# Substitutions in a minibinder against a Thermoprotei zinc/iron-chelating domain-containing protein

Target sequence: MLSILENNEFCKKCGRCCINTEMILTVEDIQRLASLGYRVEDYAEYRDGYLRLRNIDGHCIFYDPASGLCRVYKYRPIGCRLYPIVFYVDFEGVTVDEYCPQSHLITKEDLRKALKLRDRILRGLIKA

Starting binder, 73 residues: QPPLVVYITRREARAFRRAMREARSEAEARRVFRAFIRRLAGLPGSRRLRERLRRLERRFRRGLGQLRLEVID

Modelled complex:
Amino acid sequence: MLSILENNEFCKKCGRCCINTEMILTVEDIQRLASLGYRVEDYAEYRDGYLRLRNIDGHCIFYDPASGLCRVYKYRPIGCRLYPIVFYVDFEGVTVDEYCPQSHLITKEDLRKALKLRDRILRGLIKA
Amino acid sequence: QPPLVVYITRREARAFRRAMREARSEAEARRVFRAFIRRLAGLPGSRRLRERLRRLERRFRRGLGQLRLEVID
């Protein structure tokens, strides 16, 4: 598994990466969310050169602060599904973001799998 | 605080290490280091991670001690 956090009970209720999110969106993410009825202009904005999730009141628009849950958890953008693994555009590398409370659970095999997905993710980026 | 670990290909690690070895002045070494750190800032992470990268960029000598490259290919 690229991230053992997906479908994890702790991760579902954590929401830390939804706070002041900077998660980038791909064309595949836009298409997936469109199939659920979401319009891109309602949840995304261009920021720092790329289309990214939009924040409202300091958190991702899909994060519900009352419940602590993401409304689209099973359909999250690829950036959210790979977090805490973070890619770099300009070279073949990744790091683990310690801000995630479960970052210590990421293995070297997870990192290798993430590197294999890099080219696919980069081809899907939406630049301004 | 433990170092920031970046997991990269052998090719990328060799390129950075070569550029640092070939730098003929502290100013050149700083430029090589800053260019590398700026390449790390390109995609999503937390605000905390982004701030850490900026601190590494600003604090050249401390930043070198706080950065660890691990080859995973």
């Amino acid at each position: 598994m690229l991230s053992i956090l997906e479908n994890n009970e702790f991760c579902k209720k954590c929401g830390r990466c939804c706070i002041n999110t900077e998660m980038i969106l791909t064309v595949e993410d836009i298409q997936r969310l469109a199939s659920l009825g979401y319009r891109v202009e309602d949840y995304a904005e261009y920021r720092d050169g790329y289309l990214r999730l939009r924040n409202i009141d300091g958190h991702c628009i899909f994060y519900d602060p009352a419940s602590g849950l993401c409304r689209v958890y099973k359909y999250r953008p690829i950036g959210c599904r790979l977090y805490p693994i973070v890619f770099y555009v300009d070279f073949e590398g990744v790091t683990v973001d310690e801000y995630c409370p479960q970052s210590h659970l990421i293995t070297k095999e997870d990192l290798r799998k993430a590197l294999k997905l890099r080219d696919r993710i980069l081809r899907g980026l939406i630049k301004a | 605080q433990p170092p920031l670990v970046v997991y990269i290909t052998r090719r990328e690690a060799r390129a950075f290490r070569r550029a640092m070895r070939e730098a003929r002045s502290e100013a050149e070494a700083r430029r090589v280091f800053r260019a590398f750190i700026r390449r790390l800032a390109g995609l999503p992470g937390s605000r905390r991670l982004r701030e850490r990268l900026r601190r590494l960029e600003r604090r050249f000598r401390r930043g070198l001690g706080q950065l660890r490259l691990e080859v995973i290919d």

The site centred on residues 86–99 of the target, a zinc/iron-chelating domain-containing protein from Thermoprotei. The binder's first strand paired with the target backbone at Val94, and several binder side chains surrounded target Phe91. A binder loop lay against target Ile24 and Phe87, while the binder's tail met the target helix carrying Lys108 and Leu111.

All structures and binding changes here were computed, not measured.

## Candidate 1: E12D

Computationally, the binder carrying E12D bound less well than the starting design. In the first helix, Asp12 kept glutamate's packing against target Phe91 and its hydrogen bond to the Glu92 backbone. However, binder Val6 lost Phe91, and salt bridges to target Glu92 and Lys108 disappeared. The shorter side chain may have held its contacts by shifting its neighbours.

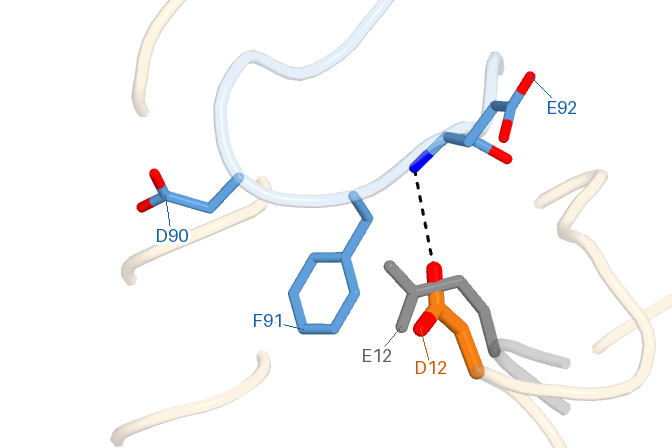
E12D, with the old side chain gray, the new one orange, and target Asp90, Phe91 and Glu92 blue. Throughout, dashed lines are the polar contacts of just the one model drawn; a bond that most other predictions lack is treated as absent in the text.

## Candidate 2: Y7I+L49N

Under Y7I+L49N, predicted binding was far worse, with no reliable complex. Binder Tyr7 had rested against target Val94 and Leu111, and Leu49, in the third helix, against target Val86 and Asp97. Either losing the ring or introducing a polar amide could have weakened hydrophobic packing.

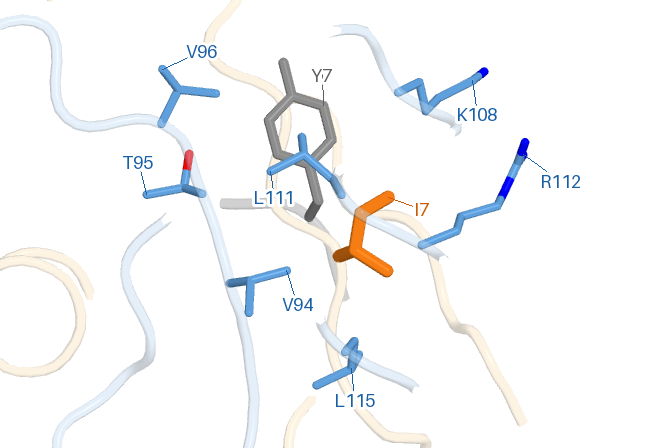
Y7I among target residues including Val94, Leu111 and Leu115.

## Candidate 3: R11Q+R50K

Introducing R11Q+R50K left predicted affinity about unchanged, and the pair was not kept. Binder Gln11 gave up arginine's salt bridge to target Glu92, which therefore looked dispensable. Binder Lys50 preserved the bridge to target Glu22, although its charge sat near target Arg52.

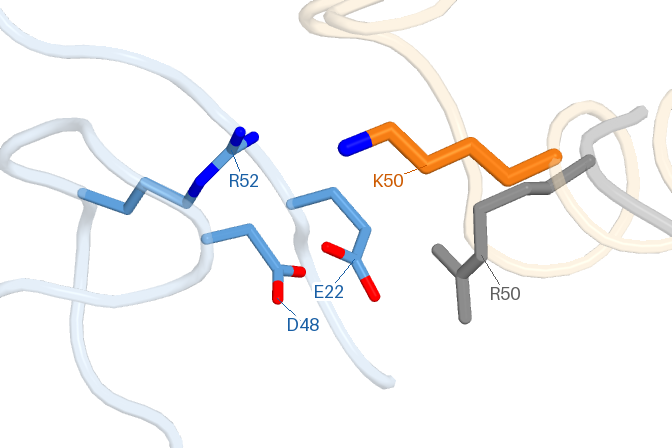
R50K beside target Glu22, Asp48 and Arg52.

## Candidate 4: V6D

V6D seemed highly unfavorable to modelled binding, and the binder could not be placed with confidence. Val6, on the first strand, had touched target Phe91. A carboxylate there would probably have had to shed water without gaining a charged partner.

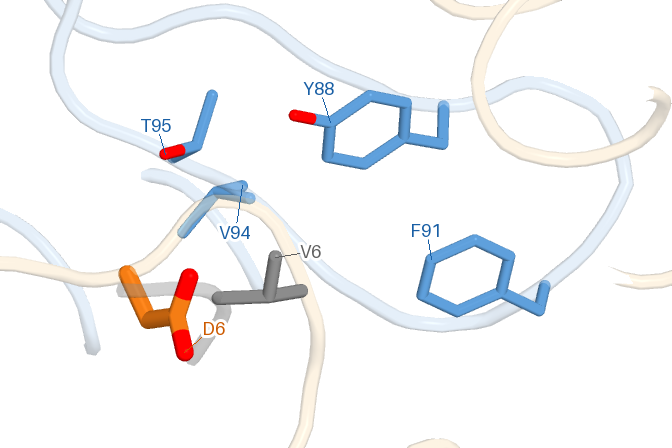
V6D laid onto the earlier pose, near target Tyr88, Phe91, Val94 and Thr95.

## Candidate 5: P3I

Computationally, the P3I binder bound comparably to the running best, which stayed in place. Proline and isoleucine alike only grazed target Glu98 from the binder's N-terminal loop, so added hydrophobic bulk apparently had little to cover.

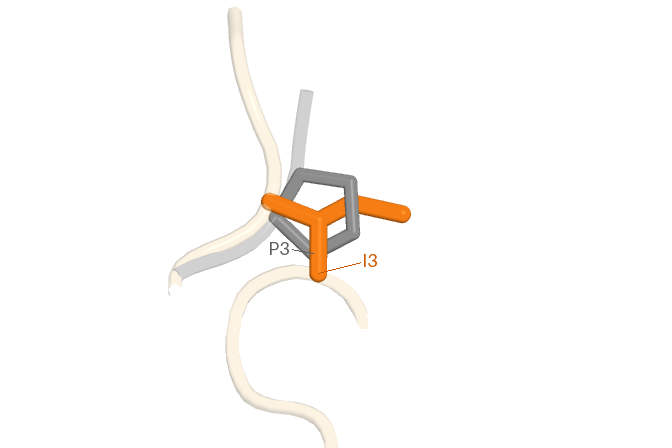
P3I, with no target residue close enough to draw.

## Candidate 6: V6G+E12A

With V6G+E12A, predicted binding was much worse, and no dependable arrangement emerged. Both original side chains had contacted target Phe91. Trimming them probably uncovered that ring, and glycine may also have loosened the binder's strand.

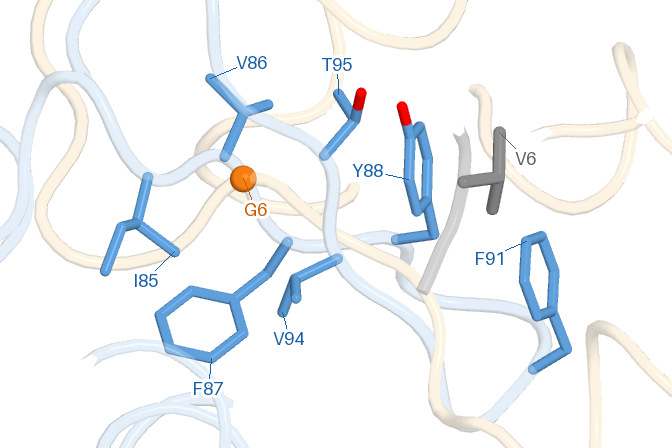
V6G on the earlier pose, near target residues including Tyr88 and Phe91.

## Candidate 7: Y7R

Introducing Y7R sharply decreased predicted affinity and left the binding mode uncertain. Arginine could in principle have kept the backbone hydrogen bond to target Val94, so the likelier problem was trading an aromatic ring for a flexible, charged chain against target Val94 and Leu111.

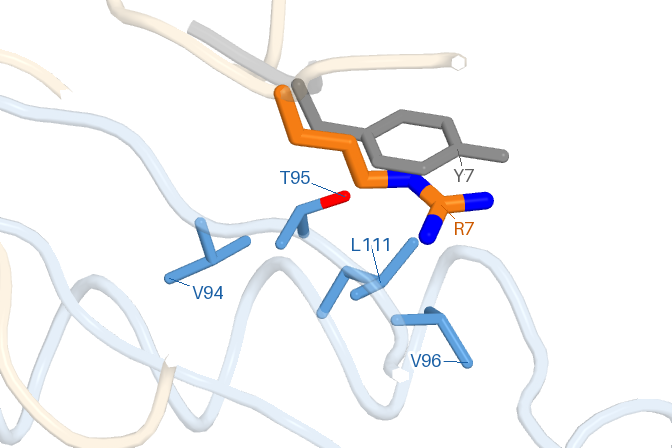
Y7R on the earlier pose, beside target Val94, Thr95, Val96 and Leu111.

## Candidate 8: P44K

P44K appeared inconsequential for computed binding and was not retained. In the binder's central loop, Pro44 had leaned on target Ile24, whereas lysine only brushed Ile24 and Val86. Proline's contact presumably contributed little.

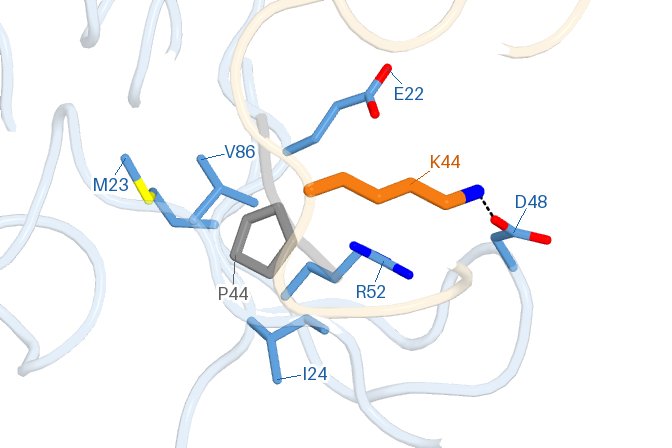
P44K near target residues including Met23, Ile24 and Val86.

## Candidate 9: E12Q+E70P

Computationally, the binder carrying E12Q+E70P bound far less favorably than the running best, without a trustworthy docked structure. Binder Glu12 had hydrogen-bonded to the target backbone, and Glu70 had paired with target Lys108. Proline removed the latter charge and may have distorted the second strand, but the two effects were not separated.

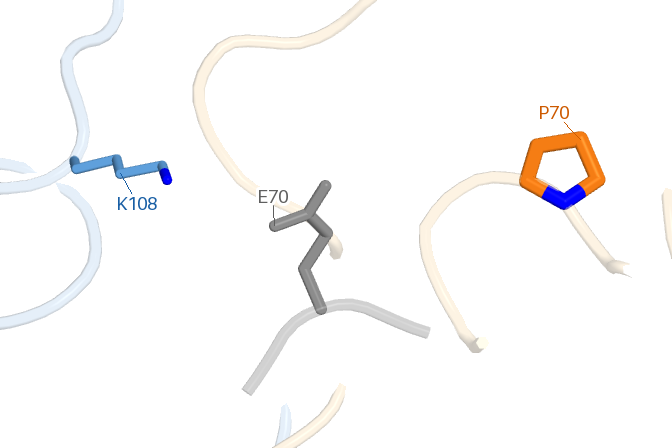
E70P on the earlier pose, beside target Lys108.

## Candidate 10: V6F

Under V6F, modelled binding was worse. Binder Phe6 lay against target Tyr88 and Thr95 instead of Phe91. Hydrophobicity alone seemed insufficient, perhaps because the ring was too large for valine's place.

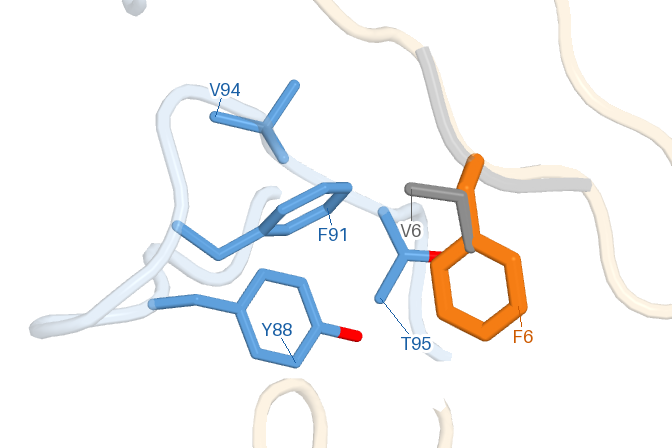
V6F with target Tyr88, Phe91, Val94 and Thr95.

## Candidate 11: I8V

Introducing I8V increased predicted affinity, making this the running best. Val8, on the first strand, still touched target Phe91 with one carbon fewer. Elsewhere, binder Ile72 exchanged target Leu115 for Lys108, and binder Leu43 lost target Phe87. These contacts did not clearly explain the gain.

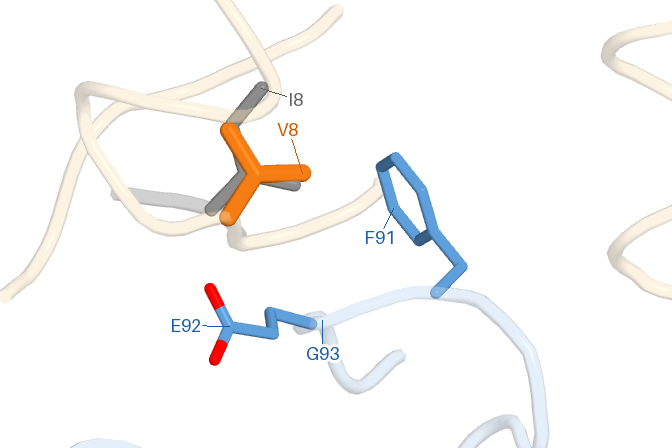
I8V beside target Phe91, Glu92 and Gly93.

## Candidate 12: L43A+R48K+L49M+I72L

Placed in the running best, L43A+R48K+L49M+I72L seemed very unfavorable to predicted binding, yielding no credible complex. Binder Leu43 had contacted target Val86 and Tyr88, binder Arg48 and Leu49 had met target Tyr99 and Asp97 respectively, and Ile72 had rested on the target helix. Disturbing several patches together may have been too costly.

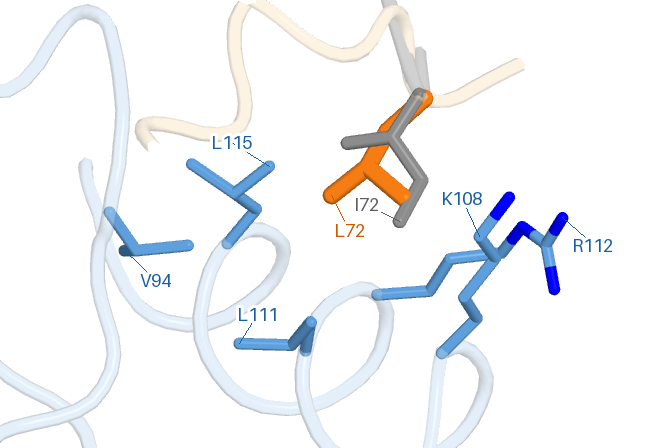
I72L near target Val94, Lys108, Leu111, Arg112 and Leu115.

## Candidate 13: E12A+L43A+R47P+L49M

Computationally, the E12A+L43A+R47P+L49M binder compared unfavorably with the running best. Binder Ala12 lost target Phe91 and the hydrogen bond to Glu92, while binder Ala43 kept target Tyr88 but lost Val86. In the third helix, Pro47 scarcely reached target Asn20, which arginine had contacted. Binder Met49 added target Thr95, but the losses apparently weighed more.

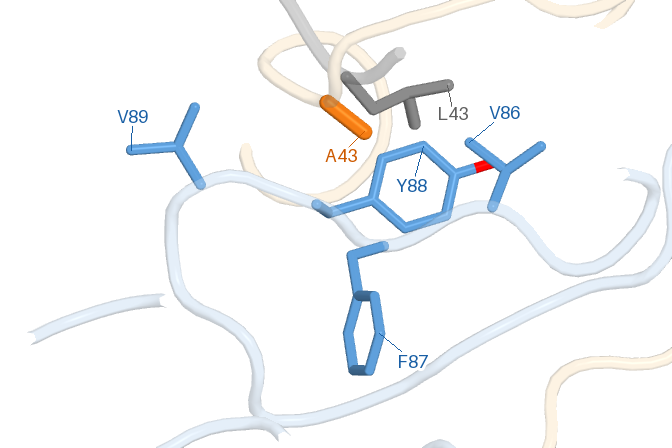
L43A beside target Val86, Phe87, Tyr88 and Val89.

## Candidate 14: V6I+P44F

Under V6I+P44F, predicted binding was better, and both substitutions were carried forward. Binder Ile6 touched target Tyr88 and Phe91, as valine had in the running best. Binder Phe44 kept proline's contacts with target Met23, Ile24 and Phe87 and extended to Gly79, Ile121 and Leu125.

Unlike proline, phenylalanine has a backbone NH, and new backbone hydrogen bonds joined binder Phe44 to target Phe87 and binder Gly42 to target Val89. Filling this hydrophobic patch was a plausible benefit, though neither substitution was tested alone.

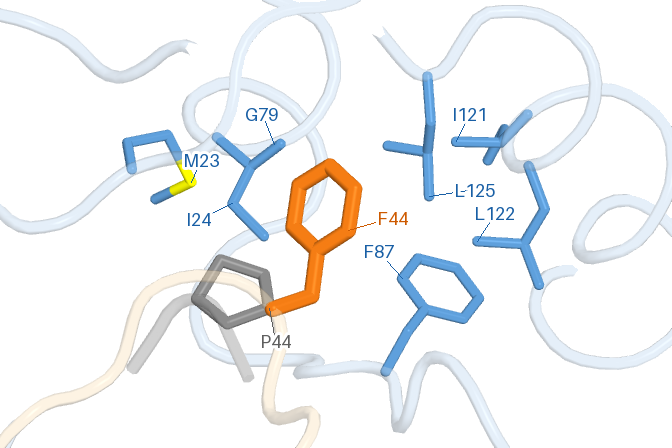
P44F among target Met23, Ile24, Gly79, Phe87, Ile121, Leu122 and Leu125.

## Candidate 15: F36L+G42A+S46T+L49M

Introducing F36L+G42A+S46T+L49M raised computed affinity, and all four were kept. Leu36, in the second helix, maintained contact with target Phe91. Binder Ala42 retained its backbone bond and added packing against target Tyr50 and Val89, a suitable setting for a methyl group.

Binder Thr46 lost serine's contact with target Val86 and hydrogen bond to Asp97, while binder Met49 touched both, in place of leucine's Val86 and Thr95. Binder Gly45 gained a backbone bond to target Glu22. Together, the substitutions may have seated the loop more closely.

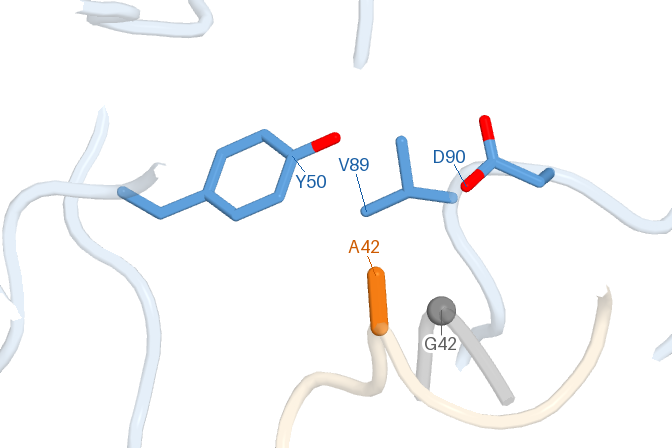
G42A beside target Tyr50, Val89 and Asp90.

## Candidate 16: I6V+A42G+T46S+M49L

I6V+A42G+T46S+M49L seemed unfavorable to modelled binding. Binder Val6 kept isoleucine's partners, Ser46 regained its bond to target Asp97, and Leu49 added target Thr95. However, binder Gly42 lost the packing against target Tyr50 and Val89, and binder Gly45 lost its backbone bonds to the target. This suggested that loop seating mattered more than the serine bond.

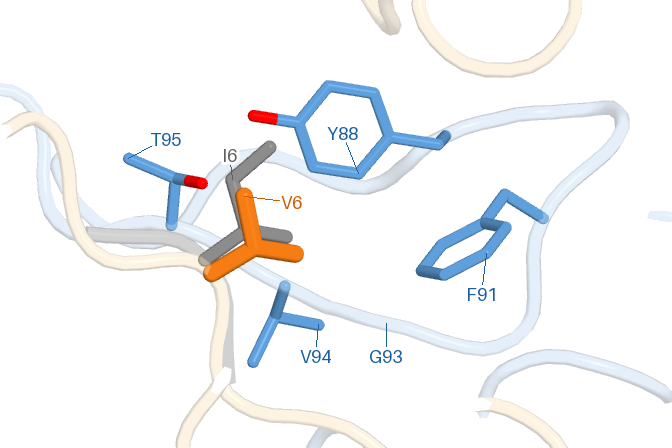
I6V near target Tyr88, Phe91, Gly93, Val94 and Thr95.

## What the predictions favored

The overall best was candidate 15, carrying V6I+I8V+F36L+G42A+P44F+S46T+L49M, and it was predicted to bind far better than the start.

Final sequence: QPPLVIYVTRREARAFRRAMREARSEAEARRVFRALIRRLAALFGTRRMRERLRRLERRFRRGLGQLRLEVID

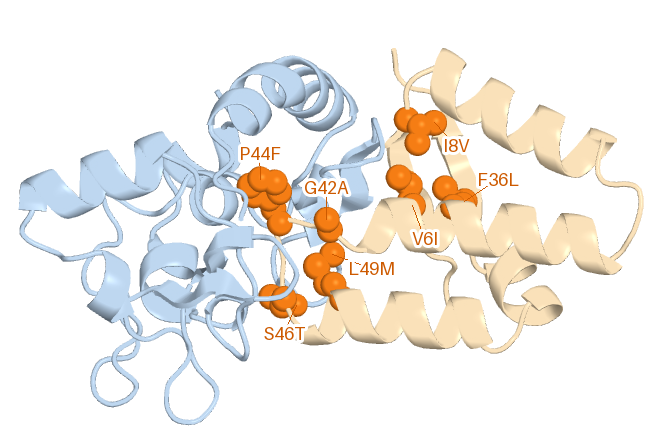
The final complex, with the target pale blue, the binder pale orange, and side chains that differ from the start as orange spheres.

The predictions favored a paired first strand and a largely hydrophobic collar around target Phe91, including binder Ile6, Val8, Leu36 and Leu40. Compact, beta-branched side chains suited positions 6 and 8. Binder Tyr7 supplied a ring against target Leu111, Glu12 reached the target backbone, and Glu70 and Ile72 held the target helix through charge and packing.

The favored central loop combined a small Ala42, an aliphatic Leu43 and an aromatic Phe44 with backbone hydrogen bonds to the target, although the evidence came from grouped substitutions. Binder positions 3, 11 and 50 tolerated the changes tried.

The predictions argued against aspartate or phenylalanine at binder position 6, arginine at 7 and aspartate at 12. Glycine at 6, alanine at 12 or 43, and proline at 47 or 70 were also suspect, but appeared only in combinations.